User: What chemical problem does this site on a GFA family protein from Pseudomonadota pose for a 77-residue minibinder?

Target sequence: MERTASCLCGDLRITVDGDPAQVNMCSCTECQRRSGSAFQLGTFFQESQIKAIEGESRIYTRTGGSGNAIDLHFCPTCGVSVYFRPAARPSIVGIHGGCFADPDFPAPNTAGWNKHKHDWVVIPDGTEGFDENPQ

Starting design: GNEMAKKLNKYYQKVVAEFEKFPGLPEEFEEKYDDEMFFPMYQIDQSPDADPKDIKALFATMKKLKAEFDELVAEAA

Backbone model:
Amino acid sequence: MERTASCLCGDLRITVDGDPAQVNMCSCTECQRRSGSAFQLGTFFQESQIKAIEGESRIYTRTGGSGNAIDLHFCPTCGVSVYFRPAARPSIVGIHGGCFADPDFPAPNTAGWNKHKHDWVVIPDGTEGFDENPQ
Amino acid sequence: GNEMAKKLNKYYQKVVAEFEKFPGLPEEFEEKYDDEMFFPMYQIDQSPDADPKDIKALFATMKKLKAEFDELVAEAA
């Protein structure tokens, strides 16, 4: 089953085959800022699941608190961030779940940094919630 | 700075290097690697102020996974 995530204008697209290995609701303040949302819906796939990456991306590289880089790929035309590449695990690609625009996309299995979660955000049944780091 | 997180990352990198040298890790172990090691490391990186308890917990988990890896290597030999 192929799934395509896209930026707003449609120029930057990533197509994967199969299900995500992990779907996480991240409520940390950085994830809120970079998504422009009450939480970031992170979906994680193996690099081998990527069928195509189309269009130009620009990269914003952030260095995490322990020193690992994360490359955030965004559309240079409309500014939407579509996917990211954590240096901590090169075989994994992250895709912002909202960019699939698919109401049938798999629900989150974890919810991290809940201590920064907005009170009105409800964690779905079956989703494992954490005040900080999942697990 | 978060010195504990930097020490954690040094150990993380050593363990990753060992795991990536071994071809064909079992699917069950790959799931543990991603769920118990990579993803917690990624989440620690989301903040400069990660709780020392979470850092220590991940150290312990990585040591356990390294021991499991060593058994897999020994069984494959």

Expert: The site mixes greasy, charged and polar surfaces. The target's strands present F44, I70 and F84, while its loops carry a positive R89, a negative E132 and exposed backbone around G65 and S66. The binder meets them mainly with the second of its three helices. All structures and outcomes here are computed, not measured, so real binding may differ.

User: The first round is E30Q/Y42D, in helix 2. The binder's E30 forms a salt bridge with target R89, while Y42 hydrogen-bonds to target R34 and rests on F44, I70 and F84. Would you keep this variant or drop it?

Expert: Drop it; predicted binding suffers, and the binder has no reliable placement. Losing a salt bridge and putting a charge against a hydrophobic patch could both hurt, but their effects can't be separated.

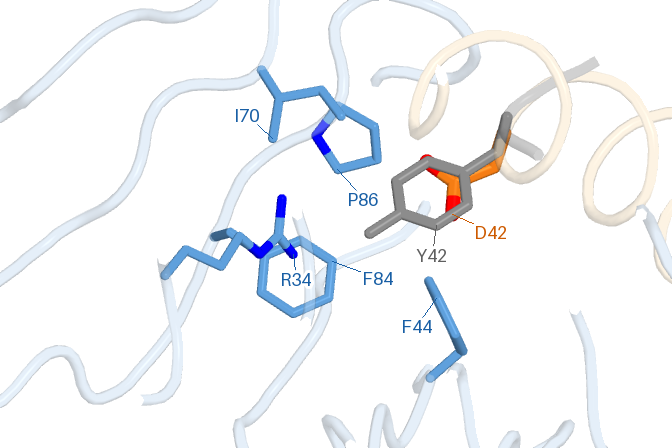
Y42D near target R34, F44, I70 and F84, with the old side chain gray, the new one orange and target residues blue. The close-ups each come from a single predicted structure, whose polar contacts are dashed; a bond that most other predictions lack is treated as absent in the text.

User: Y42F/I44N changes that tyrosine along with the binder's I44, which only grazes target N133. Does it weaken or strengthen predicted binding?

Expert: It weakens it greatly, again leaving the binding geometry uncertain. Phenylalanine lacks the hydroxyl, and asparagine may destabilize the helix, so either could be responsible.

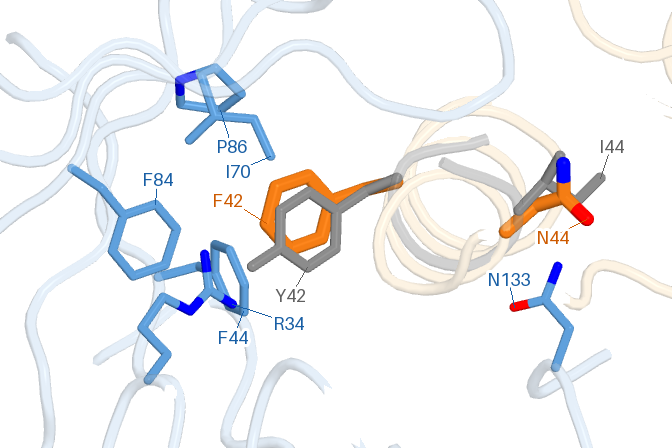
Y42F/I44N with target R34, F44, I70, F84 and N133.

User: The binder's Q43, in helix 2, hydrogen-bonds to target W113 and lies against N133 and P134. Can Q43D be regarded as beneficial?

Expert: No, it is predicted to be inconsequential, so Q43 stays. Aspartate keeps N133 and P134 but loses the W113 bond. The binder's F38 and F39 shed some packing while its Q46 gains target C26 and C31, changes that may offset each other.

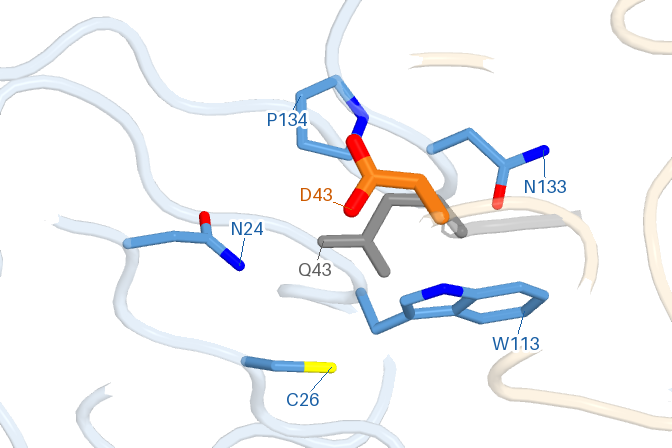
Q43D among target N24, C26, W113, N133 and P134.

User: The binder's D35, in helix 2, brushes target Q22, and D51, in the following loop, sits against the like-charged target E132. Would D35K/D51S be considered affinity-maturing?

Expert: Yes, it matures predicted affinity and becomes the best design so far. S51 hydrogen-bonds to E132 through side chain and backbone, while K35 just skims target A21. Trading repulsion for hydrogen bonding is a plausible reason, though neither substitution is tested alone.

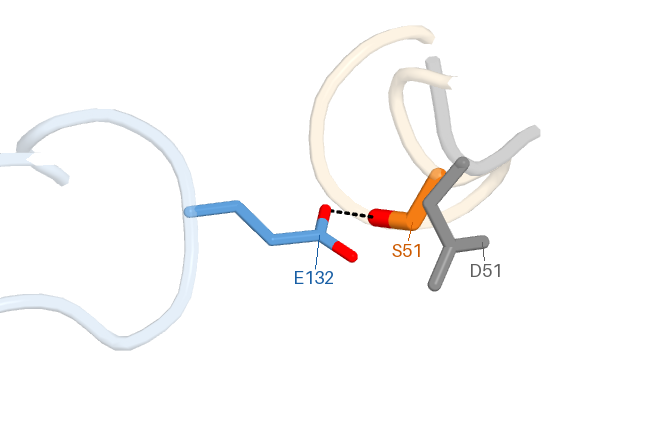
D51S beside target E132.

User: The binder's A5, in helix 1, rests on target S66. True or false: A5V binds less tightly than the best design so far.

Expert: True, it is modelled to bind less tightly. Valine still meets S66, but the binder's F39 and Q43 lose target P134, and Q43 trades N133 for F130. The branched side chain may nudge the binder out of position.

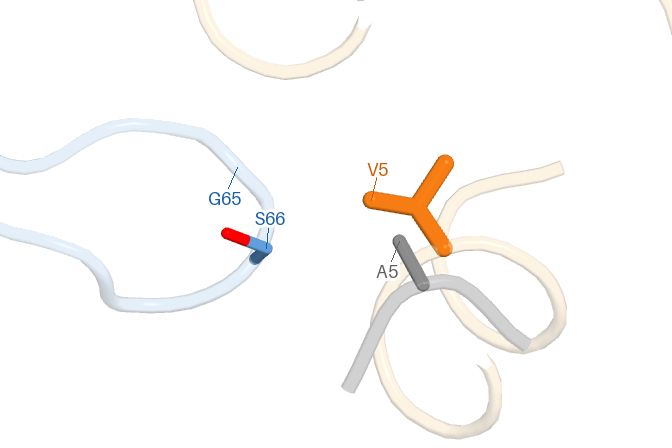
A5V beside target G65 and S66.

User: The binder's I44 lightly touches target S66 and N133. Is I44L a stronger or weaker binder than the best design so far?

Expert: Weaker, in the prediction. The backbones of L44 and the binder's P40 gain hydrogen bonds to N133, so the contacts don't explain the decline.

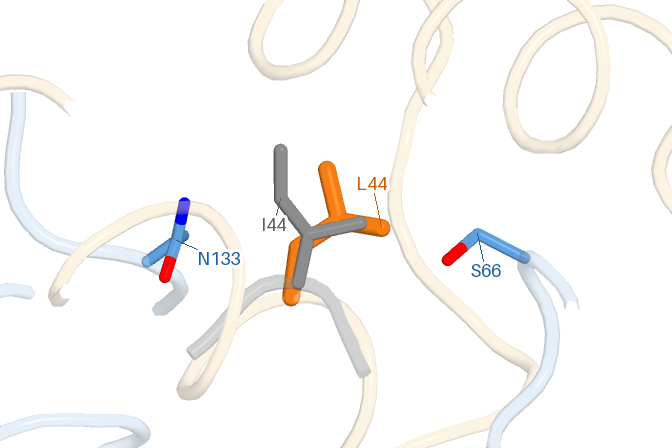
I44L with target S66 and N133.

User: The binder's D54, in helix 3, lies near the negative charge of target E132. Would you keep D54S or drop it?

Expert: Keep it; predicted binding improves, making this the best design so far. S54 hydrogen-bonds to target E132 and N133, and the binder's Q46 gains contact with target C28. A neutral hydroxyl probably suits this spot because it can donate to the carboxylate that aspartate repels.

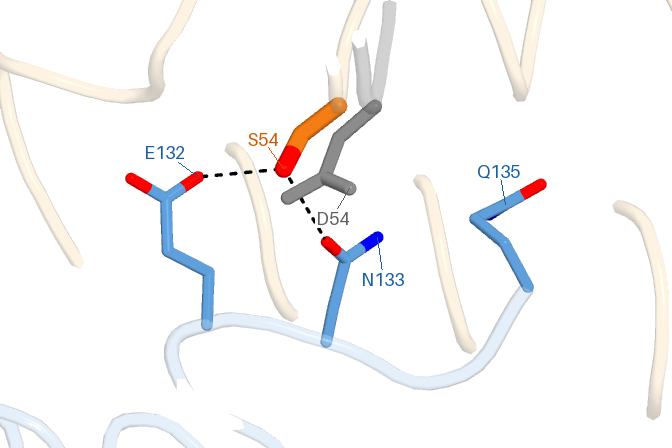
D54S near target E132, N133 and Q135.

User: The binder's Q46, at the end of helix 2, lies against target C26, C28 and C31. Does Q46N weaken or strengthen binding?

Expert: Neither; predicted binding is steady, and Q46 stays. The shorter amide keeps C28 and C31 but misses C26, while the binder's D45 adds a hydrogen bond to the backbone of target G67. A little shortening seems tolerable.

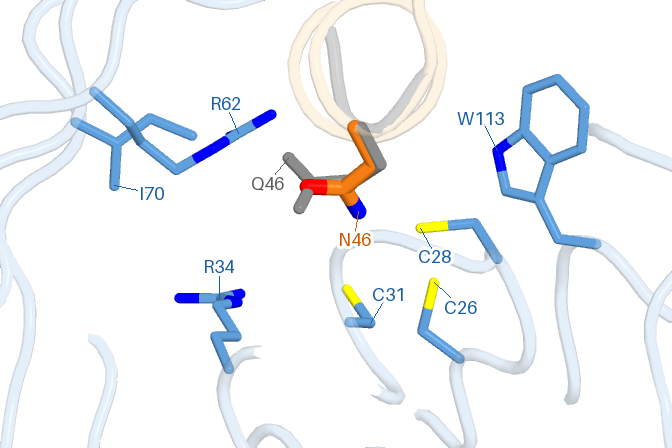
Q46N with target C26, C28, C31 and their neighbors.

User: D45Q/Q46Y changes that glutamine and the adjacent D45, which touches target G64 and hydrogen-bonds to R62, G65, S66 and N68. Can it be regarded as beneficial?

Expert: No, it is predicted to be severely detrimental, with no trustworthy pose. Glutamine may not fit aspartate's compact network, or tyrosine may crowd the cysteines; the pair doesn't reveal which.

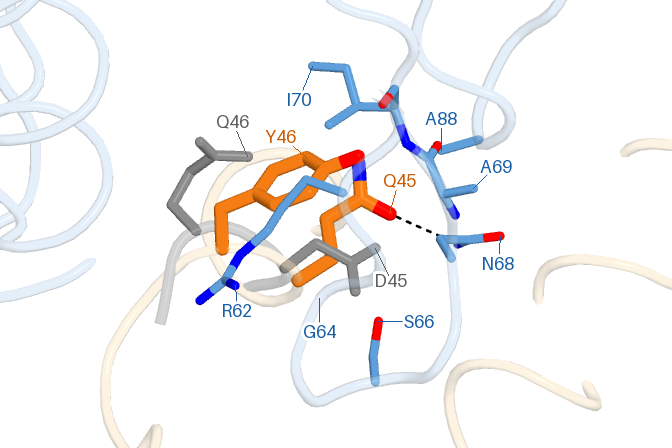
D45Q/Q46Y near target R62, G64, S66, N68 and I70.

User: A5V comes up again, now in the design carrying S54, where A5 still rests on target S66. Would it be affinity-maturing here?

Expert: No, it erodes predicted affinity. V5 keeps S66, and the binder's Q46 gains a hydrogen bond to target R34. The earlier contact losses don't recur, so they can't be the whole explanation. Valine's poorer fit to a helix could matter in both rounds.

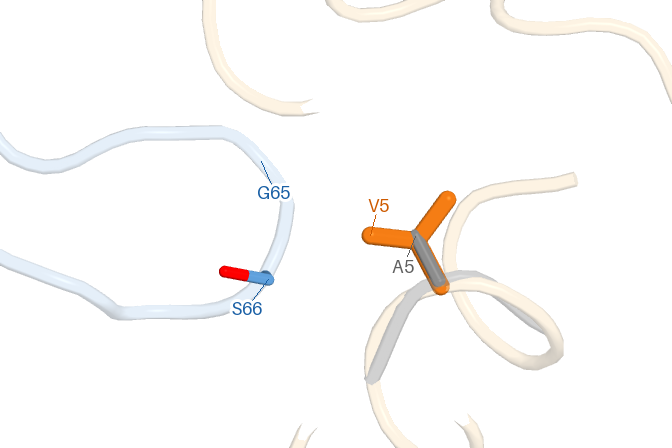
A5V next to target G65 and S66.

User: The binder's A57, in helix 3, touches target Q135. True or false: A57S binds less tightly than the best design so far.

Expert: False; computed binding is roughly equal, and A57 stays. Serine hardly reaches Q135, which suggests that this peripheral contact contributes little.

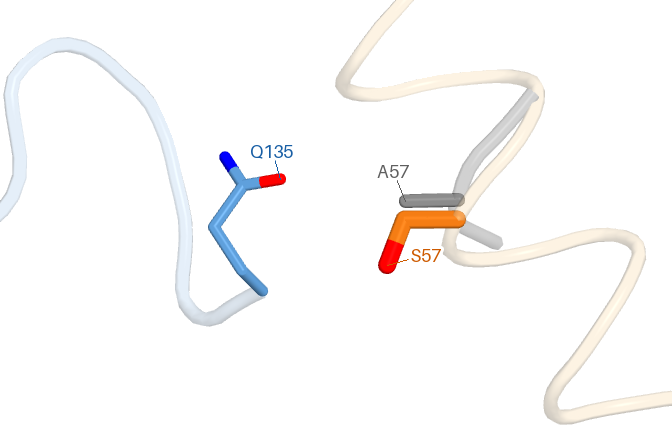
A57S beside target Q135.

User: Y42S/S54T alters the binder's tyrosine on the F44, I70 and F84 patch and its serine bonded to target E132 and N133. Is it stronger or weaker than the best design so far?

Expert: Much weaker, by prediction. S42 leaves the patch and R34, touching target P86 instead, and the binder's E30 and Y33 lose target R89. T54 still bonds to E132 but merely rests against N133. The missing ring is a likely cause, though threonine may contribute.

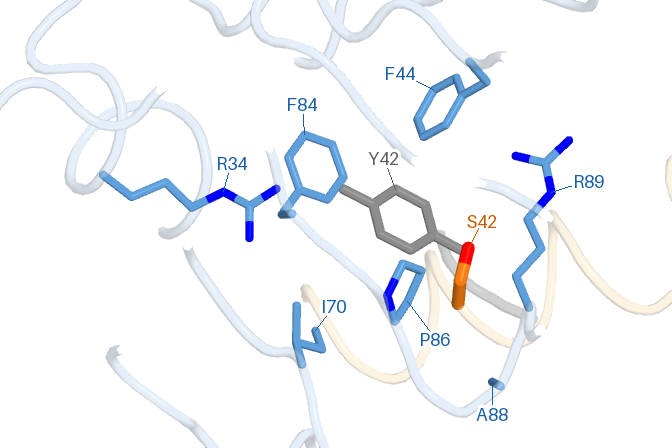
Y42S with target R34, F44, I70, F84, P86 and R89.

User: In the best design so far, the binder's Q43 hydrogen-bonds to target N24, touches N133 and bonds to W113 through its backbone. Would you keep Q43M or drop it?

Expert: Keep it; modelled binding improves, and this is now the best design so far. M43 retains the backbone bond and nestles among target N24, C26, G112, N133 and P134. Since aspartate changes little and methionine helps, filling this recess probably matters more than a side-chain hydrogen bond.

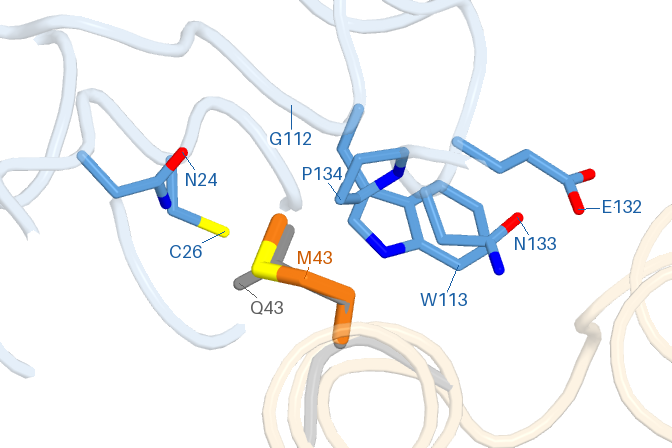
Q43M among target N24, C26, G112, W113, N133 and P134.

User: The binder's F59, in helix 3, makes no lasting contact with the target. Does F59M weaken or strengthen binding?

Expert: Neither; it's expected to hold steady, so F59 remains. Methionine also stays clear of the target and presumably serves the fold about as well.

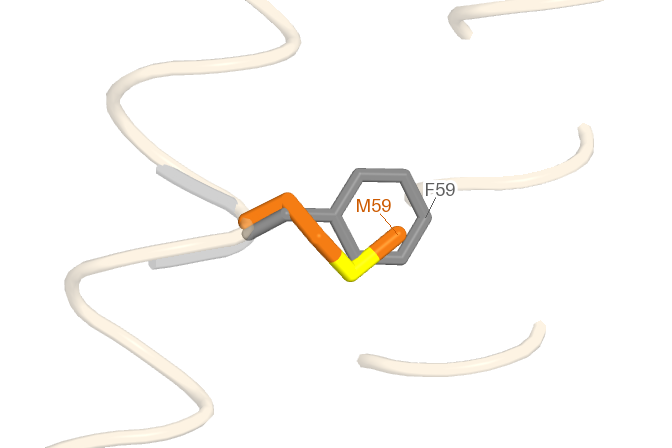
F59M, with no target residue close enough to be drawn.

User: The binder's K6, in helix 1, grazes target S66. Can K6F be regarded as beneficial?

Expert: No, it is inconsequential in the prediction and isn't carried forward. The ring settles against S66, but a small polar residue probably offers it little hydrophobic surface.

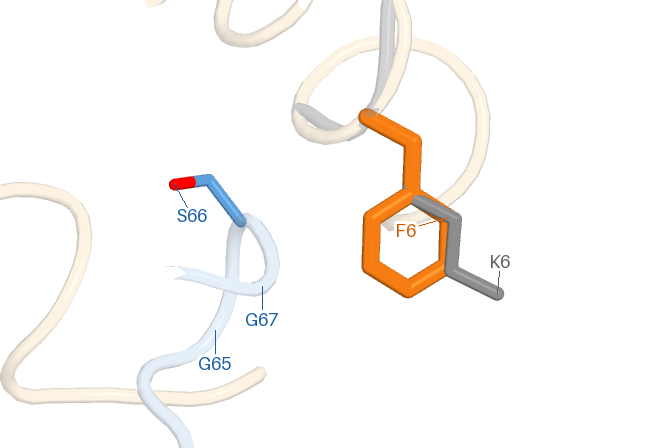
K6F near target G65, S66 and G67.

User: K6F/Y42H pairs that substitution with a change to the tyrosine that bonds to target R34 and covers F44, I70 and F84. Would it be considered affinity-maturing?

Expert: No, predicted affinity stays flat, and neither substitution is kept. F6 again meets S66, while H42 holds F44 and F84 but loses I70 and the R34 bond. As K6F alone is neutral, histidine appears to be an adequate stand-in, and that bond looks dispensable.

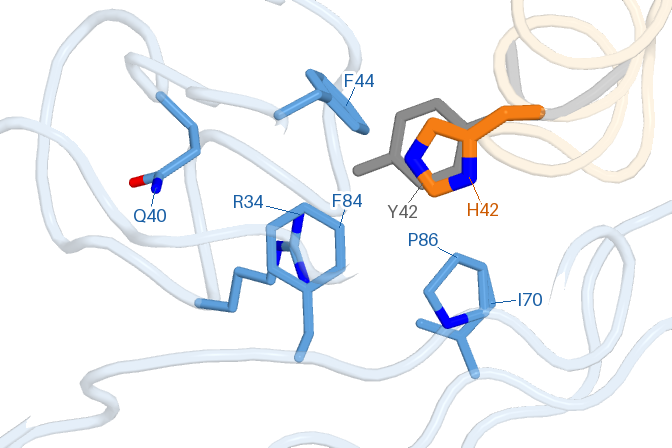
Y42H with target R34, Q40, F44, I70 and F84.

User: Y42V replaces the same binder tyrosine, with no other change. True or false: it binds less tightly than the best design so far.

Expert: True, it is predicted to bind far less tightly. V42 touches target F44 and P86 but loses R34, I70 and F84, and the binder's E30 and Y33 lose target R89, as in the serine variant. Hydrophobicity alone seems insufficient; a flat ring probably helps seat the whole helix.

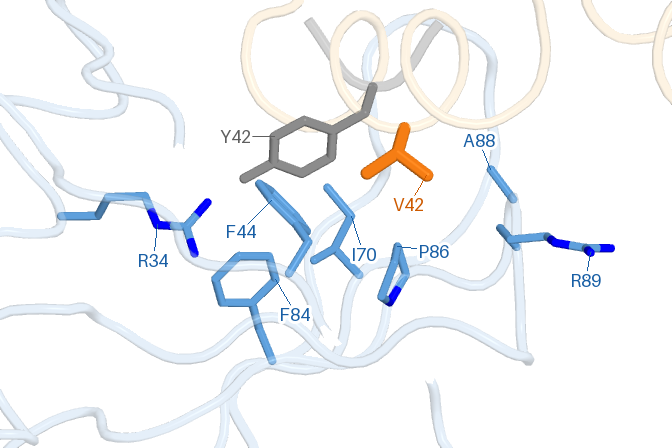
Y42V with target R34, F44, I70, F84, P86 and R89.

User: The binder's V16, in helix 1, has no consistent target contact. Is V16M stronger or weaker than the best design so far?

Expert: Neither, it is modelled about on par, so V16 stays. Methionine reaches target R89, but the binder's Q46 loses a backbone hydrogen bond to target R62, perhaps cancelling any gain.

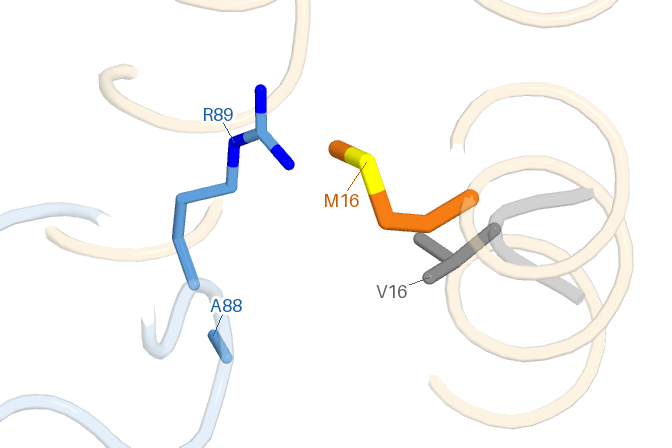
V16M near target A88 and R89.

User: The binder's K35, in helix 2, now makes no stable contact with the target. Would you keep K35I or drop it?

Expert: Drop it; predicted binding suffers. Isoleucine makes no stable contact either, so the interface doesn't explain the result. Lysine's charge or its preference for helices might help indirectly.

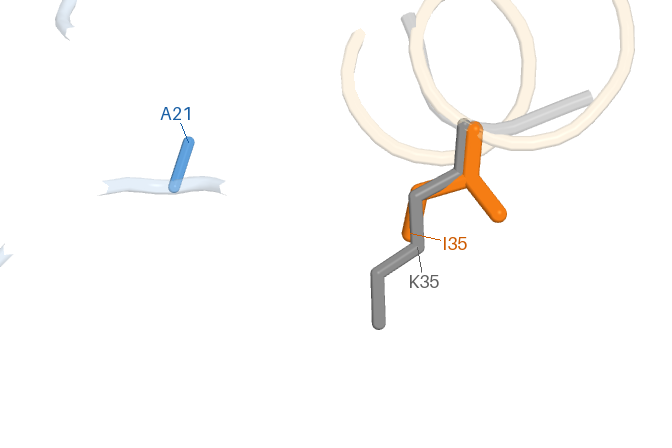
K35I near target A21.

User: Which design is best overall, and what does this target want from a binder?

Expert: The best carries D35K/Q43M/D51S/D54S. It is predicted to bind far better than the start, with a confidently modelled interface.

Final design: GNEMAKKLNKYYQKVVAEFEKFPGLPEEFEEKYDKEMFFPMYMIDQSPDASPKSIKALFATMKKLKAEFDELVAEAA

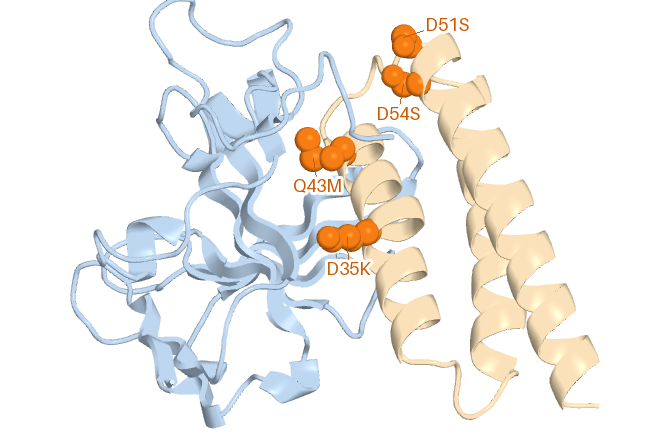
The final complex, with the target pale blue, the binder pale orange and side chains that differ from the start as orange spheres.

The predictions favor a ring bearing a polar group at binder position 42, tyrosine or histidine, over target F44 and F84. They favor methionine at 43 in the recess by target C26 and P134, and a neutral hydrogen-bond donor such as serine at 54 facing target E132. Serine at 51 fits the same logic, although its gain comes together with K35.

Around these, the binder's F38 and F39 supply hydrophobic packing, E30 and D34 pair with target R89, and D45 knits into the target's G65 and S66 loop. None of those residues is changed alone, so their importance is inferred mainly from contacts. Either glutamine or asparagine suits binder position 46.

The predictions argue against small side chains at binder position 42, acids facing target E132, and the combinations Y42F/I44N and D45Q/Q46Y. They also prefer the binder's A5 to valine, I44 to leucine and K35 to isoleucine, and they show no reward for added bulk at 6 or 16.